# Mutations in a nanobody designed against HycA

The target is HycA, the bacterial formate hydrogenlyase regulatory protein, and the sequence used may represent just one domain of it.

Target sequence: MAVPEIIPIGYEPDYHTDTIGHWEGGQFLGSVVAAFPEGYTHTDDWPAHKRWYAVLHTFDTAGHHLNSRIERTGTDDNHRTAVDAAQERLKQWLDTLPGHRFDDIAIRPFRHEADDVLFGLVIETFEGTEHVELYPNNLGFYEPWDGLYDT

The site spans strands bearing V32–A35 and H131–G140, loops around Y15, H42 and the C-terminal D150 and T151, and the helical residues W46, V83 and Q87. The binder is a 126-residue nanobody.

Starting design: QVQLQESGGGLVAAGGSLRLSCAASGNTSRLLIMGWYRQAPGKERELVASILRFGRTNYADSVKGRFTISRDNAKNTVYLAMASLKPEDTAVYYCAAELDTYGGNGGFLGEDSAYWGQGTQVTVSS

A model of the two together, with the target as the first chain:
Amino acid sequence: MAVPEIIPIGYEPDYHTDTIGHWEGGQFLGSVVAAFPEGYTHTDDWPAHKRWYAVLHTFDTAGHHLNSRIERTGTDDNHRTAVDAAQERLKQWLDTLPGHRFDDIAIRPFRHEADDVLFGLVIETFEGTEHVELYPNNLGFYEPWDGLYDT
Amino acid sequence: QVQLQESGGGLVAAGGSLRLSCAASGNTSRLLIMGWYRQAPGKERELVASILRFGRTNYADSVKGRFTISRDNAKNTVYLAMASLKPEDTAVYYCAAELDTYGGNGGFLGEDSAYWGQGTQVTVSS
Repeated sequence: MAVPEIIPIGYEPDYHTDTIGHWEGGQFLGSVVAAFPEGYTHTDDWPAHKRWYAVLHTFDTAGHHLNSRIERTGTDDNHRTAVDAAQERLKQWLDTLPGHRFDDIAIRPFRHEADDVLFGLVIETFEGTEHVELYPNNLGFYEPWDGLYDT
Repeated sequence: QVQLQESGGGLVAAGGSLRLSCAASGNTSRLLIMGWYRQAPGKERELVASILRFGRTNYADSVKGRFTISRDNAKNTVYLAMASLKPEDTAVYYCAAELDTYGGNGGFLGEDSAYWGQGTQVTVSS
């Protein structure tokens, strides 16, 4: 079955989609997420290359991508500090969204490349079947398009 | 907990092929990434290959083009097809798997929080 134009994403307060919802201007998708830069090949010093990001994507009411705020807050060399800083920054950004509430969203695929990392909701093919992956979170969405995902 | 069971190791002549399998059982609903490490006597354990649930792979430079990792999500099983084997590939091969964690693991299989199999010996004779 073809990938729909609008991808449901379910709000899960205790899992990976715990910072998504609506605000007066439309929808949002926030996360605190780790990523390696594009092209990274494994090395013994990998903690210095595993970056932490605060991420906030905003969308209009029809699910079109409007803007992304992305900040690298550190690496896994300083894991706790990097994660705490990303969480605080995301909270600060959410506080700028009037009327924000956490709930299910429905958004269109989009790409946003920054800091040598792919961010976005991208259509992919695995074993001949299309699905949608949220980068760099690595959440896979697929039939029956009910907002649930695999990691 | 998650249990990992390797199979497919053995003795093979240089230039030969082997296929390793690793089946995961137990509480497998949140497996994020699976893969293989290897350790030769007197050497540090090294990542060989890893694969995410939806197929993104990583390979050590020393095995690129010769080894192929694949995954059957319905069976919670990962495979390592090894071709053009060299004596330098002789090692104990360990299956490893990592559950997802807050913020993800960045797409790489890490040693610190992985579940491990008991290992299977691969010996490549010259």

Both chains are numbered sequentially, without an antibody numbering scheme. All structures and effects described here are computed predictions, unverified by experiment. Each mutant is made from, and compared with, the best design so far, called the incumbent.

## F54Q/D112T

F54Q/D112T is predicted to weaken binding, leaving the starting design as incumbent. In CDR2, F54 packs against target H131, G140, Y142 and D150, whereas D112 in CDR3 only grazes target W46. The mutant has no reliable docked structure. Loss of the aromatic ring is the likelier cause, although the two mutations are not separated.

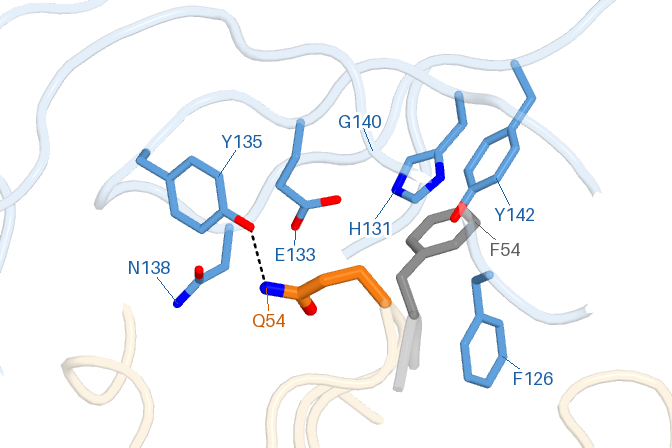
Binder F54Q near target H131, G140 and Y142, with the old side chain in gray, the new one in orange and target residues in blue. These views use one predicted model apiece and draw its polar contacts as dashes; the description keeps to bonds found in a majority of the models.

## D100M

D100M is expected to hurt and is dropped. D100 in CDR3 hydrogen-bonds to target Y15, H16 and T151. Methionine cannot reproduce the carboxylate's polar bonds, which may explain why the model no longer places the nanobody with confidence.

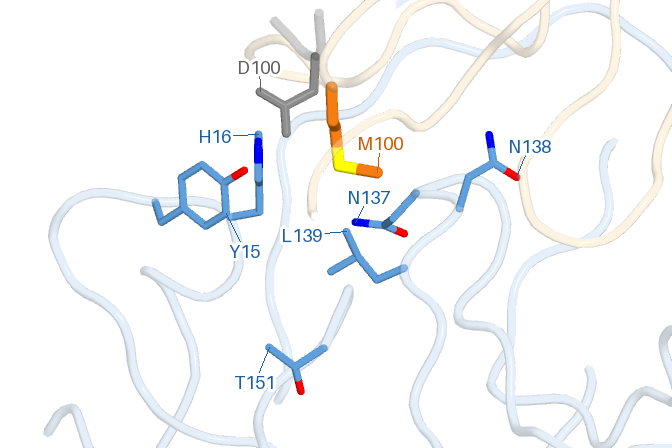
Binder D100M with target Y15, H16 and T151.

## R30S/G106D

Predicted binding weakens sharply with R30S/G106D, and the pair is discarded. R30 in CDR1 rests on target Y15, while G106 in CDR3 skims target A34, A35, F36 and K50. Serine shortens the first side chain, and aspartate adds bulk and charge where there was none. Either could account for the uncertain docking.

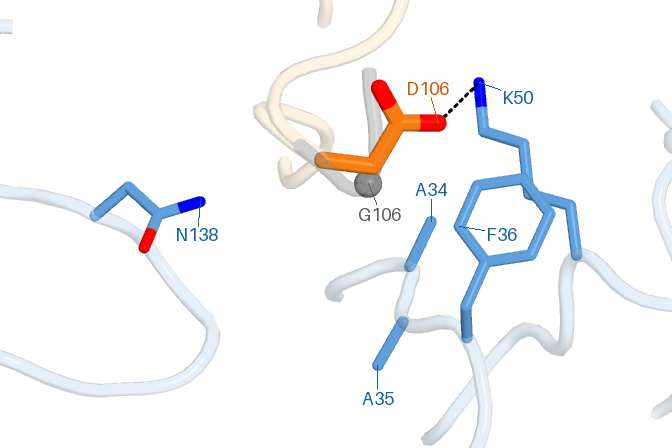
Binder G106D beside target A34, A35, F36 and K50.

## T101S/F108H

T101S/F108H is predicted to strengthen binding and becomes the incumbent. Both mutations lie in CDR3. S101 brushes target H16, just as threonine does. H108 retains the phenylalanine's packing on target F36 and Y40 but not on H42. Histidine offers a flat ring with hydrogen-bonding capacity, plausibly suited to this partly polar patch, but neither mutation can be credited alone.

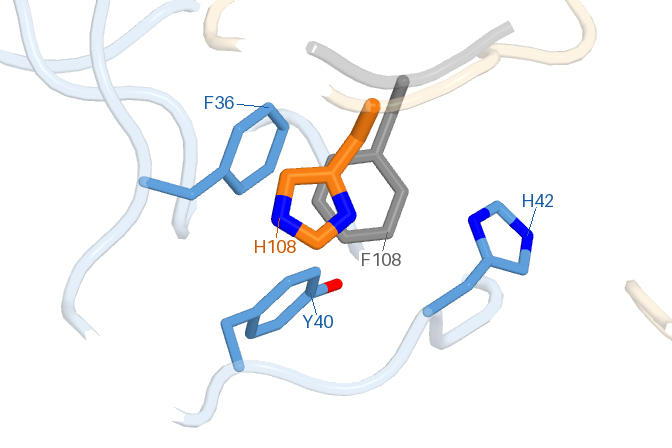
Binder F108H with target F36, Y40 and H42.

## G107A

G107A is expected to hurt considerably, so glycine stays. This CDR3 residue makes only slight contact with target N138, yet one added methyl group leaves the complex without a dependable pose. The loop may need a backbone conformation, or a close approach, that glycine permits.

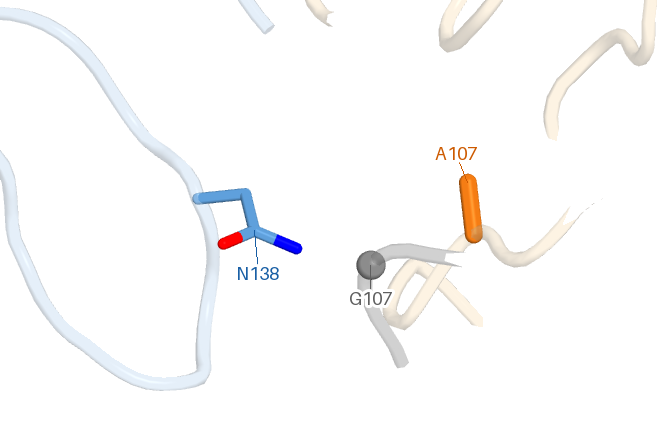
Binder G107A near target N138, with the mutant laid onto the incumbent's pose.

## L31I

The model predicts stronger binding for L31I, which is carried forward. Leucine and isoleucine at this CDR1 position both barely reach target T151, so the contacts do not explain the gain. The β-branched side chain might help shape the loop.

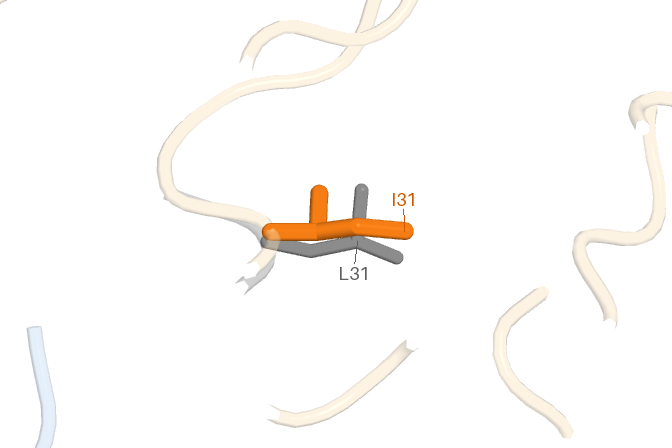
Binder L31I, with no target residue close enough to be drawn.

## F54E

F54E is predicted to weaken binding greatly and is rejected. The ring lying on target H131, G140, Y142 and D150 gives way to a carboxylate, and no convincing complex forms in the model. Lost packing is probably compounded by repulsion from target E133 and D150.

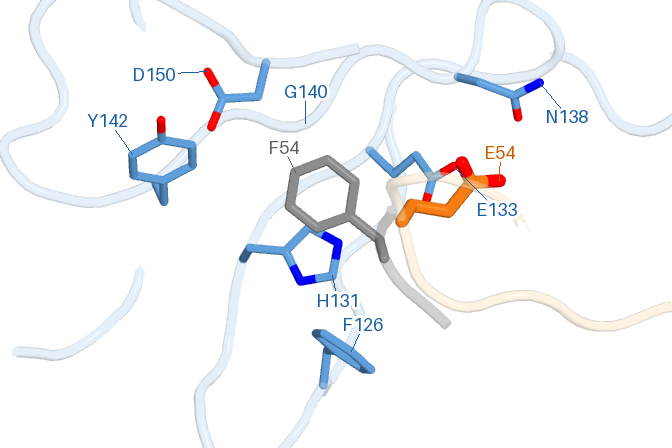
Binder F54E among target H131, E133, G140, Y142 and D150, with the mutant laid onto the incumbent's pose.

## Y59W/G110D

Y59W/G110D is expected to help, and both mutations join the incumbent. In CDR2, Y59 grazes target T41, whereas W59 makes no persistent contact in this mutant. In CDR3, D110 packs against target W46, where glycine has no stable contact. That added surface may outweigh the accompanying loss of a hydrogen bond from binder H108 to target H42, though the individual contributions are unknown.

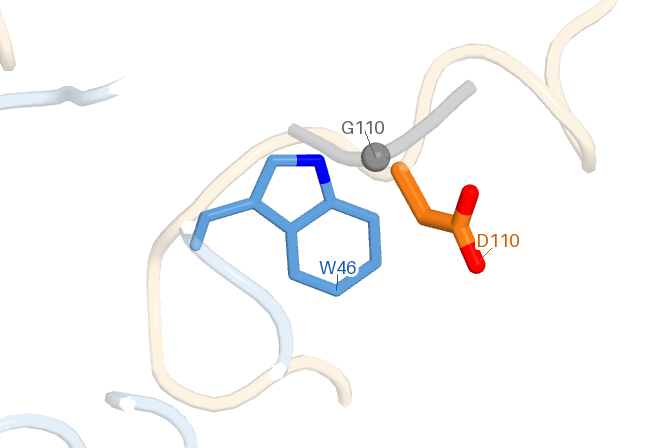
Binder G110D with target W46.

## R53I

A large predicted weakening follows R53I, and arginine is retained. R53 in CDR2 packs on target D150 and T151, while isoleucine reaches only D150. Binder R56 also loses a salt bridge to target E133. A long, positive side chain appears to suit the acidic end of the target chain, consistent with the R53–D150 salt bridge in the starting design.

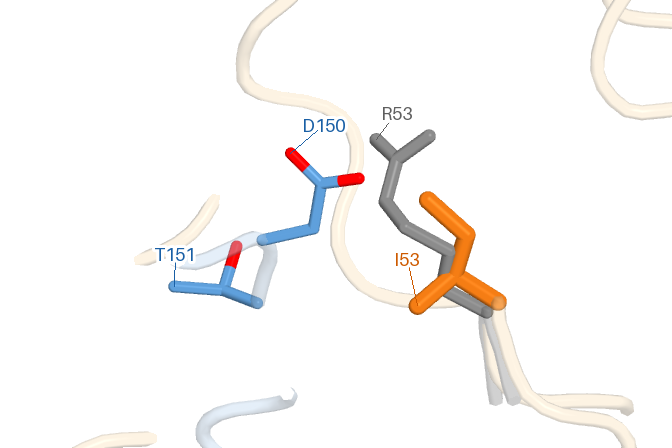
Binder R53I with target D150 and T151.

## S101G

S101G is expected to hurt and is not kept. The light contact with target H16 is unchanged, but the neighboring binder residue Y102 gains packing on target W52 and loses it on Q87. A more flexible backbone may let the tyrosine drift.

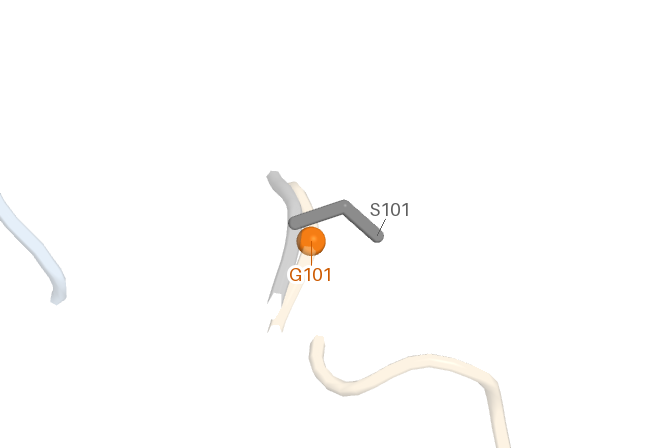
Binder S101G, with no target residue near enough to be shown.

## L32Q

With L32Q, binding is predicted to strengthen, and the mutant takes over as incumbent. Glutamine at this CDR1 position packs on target T151 as leucine does, and its amide may better suit the polar surroundings.

The contact changes occur elsewhere. Binder N58 gains a hydrogen bond to the backbone of target H42, and binder H108 regains its bond to H42 and packs on target W46. Meanwhile, binder F54 loses packing on target Y142, and H108 on target Y40. The benefit may therefore come from a small resettling of the interface.

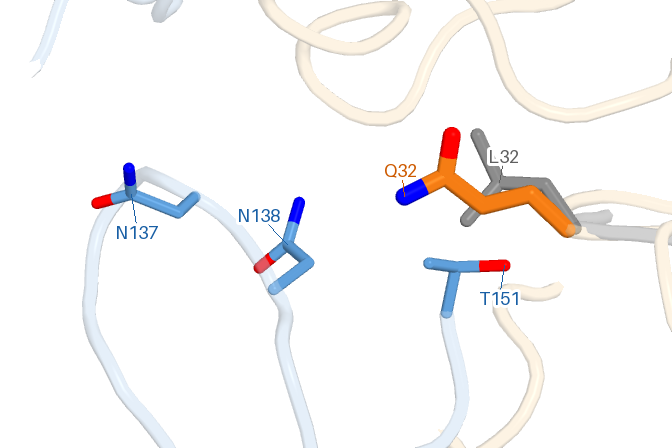
Binder L32Q with target N137, N138 and T151.

## G104A

G104A is predicted to weaken binding severely and is set aside. G104 in CDR3 lightly touches target A34, K50 and W52, and adjoins binder G103, whose backbone hydrogen-bonds to that of A34. Alanine may crowd or distort this segment, since the mutant cannot be docked reliably.

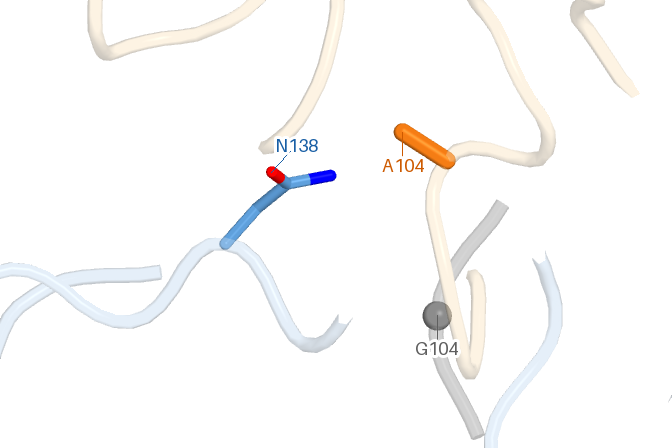
Binder G104A near target N138, with the mutant laid onto the incumbent's pose.

## Y102E

The incumbent also stands against Y102E, which is expected to hurt. Y102 in CDR3 packs on target V32, V83 and Q87 and hydrogen-bonds to Q87. Glutamate merely brushes target H16, W52 and Q87. A charged group seems a poor substitute for a ring that covers two valines while presenting a hydroxyl.

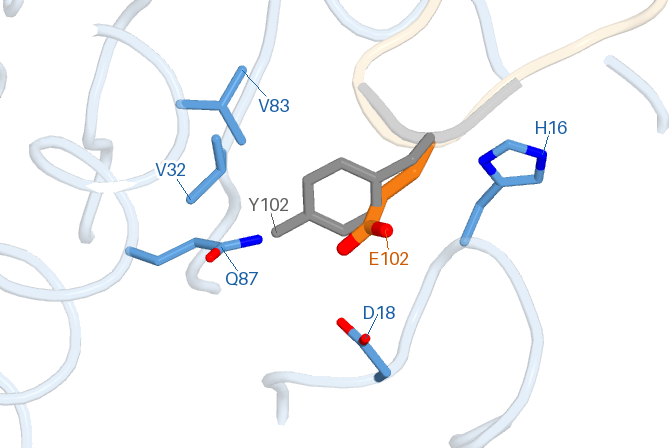
Binder Y102E with target H16, D18, V32, V83 and Q87.

## R30W

Weaker binding is predicted for R30W, so R30 remains. In the incumbent, this arginine only skims target Y15 and T151, whereas tryptophan packs on Y15. Binder F54 and H108 also gain packing on target Y142 and H42, respectively, but binder N58 loses its hydrogen bond to the H42 backbone. That bond may be worth more than the added packing.

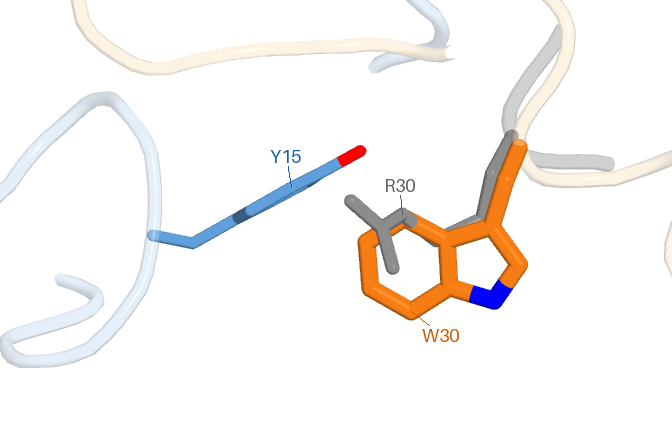
Binder R30W with target Y15.

## N58P/L109M

N58P/L109M is expected to hurt substantially and is not adopted. N58 in CDR2 packs on target H42 and bonds to its backbone, whereas proline, which has no hydrogen-bond donor, holds no lasting contact. M109 in CDR3 grazes target W46 much as leucine does. Binder F54 and H108 again gain packing on target Y142 and H42 without rescuing the design. Proline is the more probable cause, though it is not tested alone.

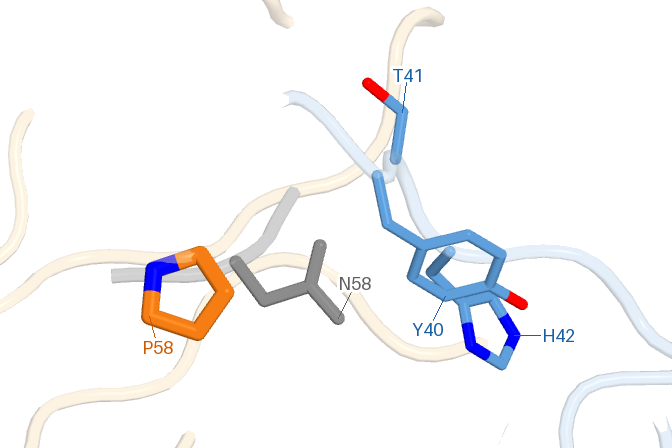
Binder N58P with target Y40, T41 and H42.

## F54A/L109Y

F54A/L109Y is predicted to weaken binding markedly, and the incumbent is unchanged. Alanine removes the ring that packs on target H131, G140 and D150, while tyrosine enlarges a residue that scarcely meets target W46. The resulting pose is uncertain. The outcome fits the other replacements of F54, but Y109 may contribute.

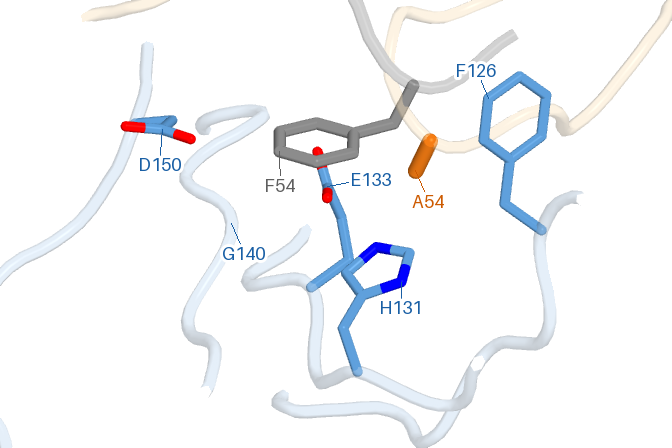
Binder F54A with target F126, H131, E133, G140 and D150.

## Final design

The best design carries L31I/L32Q/Y59W/T101S/F108H/G110D. It has a confidently modelled interface and is predicted to bind much more strongly than the starting design.

Final sequence: QVQLQESGGGLVAAGGSLRLSCAASGNTSRIQIMGWYRQAPGKERELVASILRFGRTNWADSVKGRFTISRDNAKNTVYLAMASLKPEDTAVYYCAAELDSYGGNGGHLDEDSAYWGQGTQVTVSS

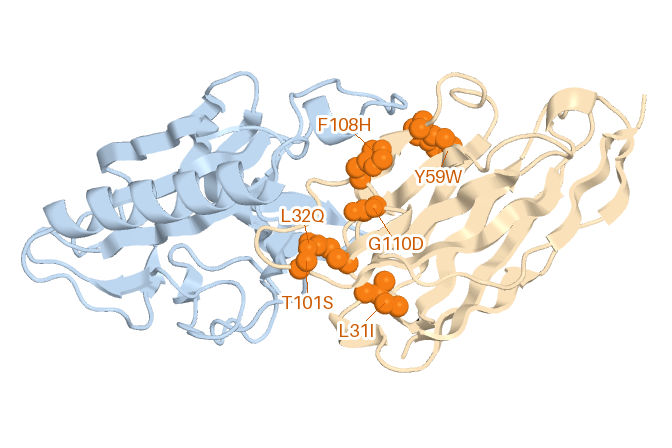
The final complex, with the target in pale blue, the binder in pale orange and side chains that differ from the start as orange spheres.

## What the predictions favor against HycA

In CDR2, the predictions favor an aromatic ring at binder position 54, against target H131 and G140, and a long, basic residue at 53, beside target D150 and T151. Binder R56 packs on target Y135 and bonds to N138. Target H42 is held by hydrogen bonds from binder N58, H108 and the W59 backbone.

In CDR3, they favor a hydrogen-bonding carboxylate at 100 for target Y15 and T151, and tyrosine at 102 for target V32, V83 and Q87. Binder H108 and D110 cover target W46, although each enters as half of a pair. CDR1 does best with isoleucine at 31 and polar glutamine at 32.

The changes to avoid are side chains at binder G104 and G107, and possibly G106, along with glycine at 101, acidic residues at 54 or 102, and aliphatic replacements at 53 or 100. Extra packing also appears to be a poor trade when it costs the hydrogen bond from binder N58 to the target backbone.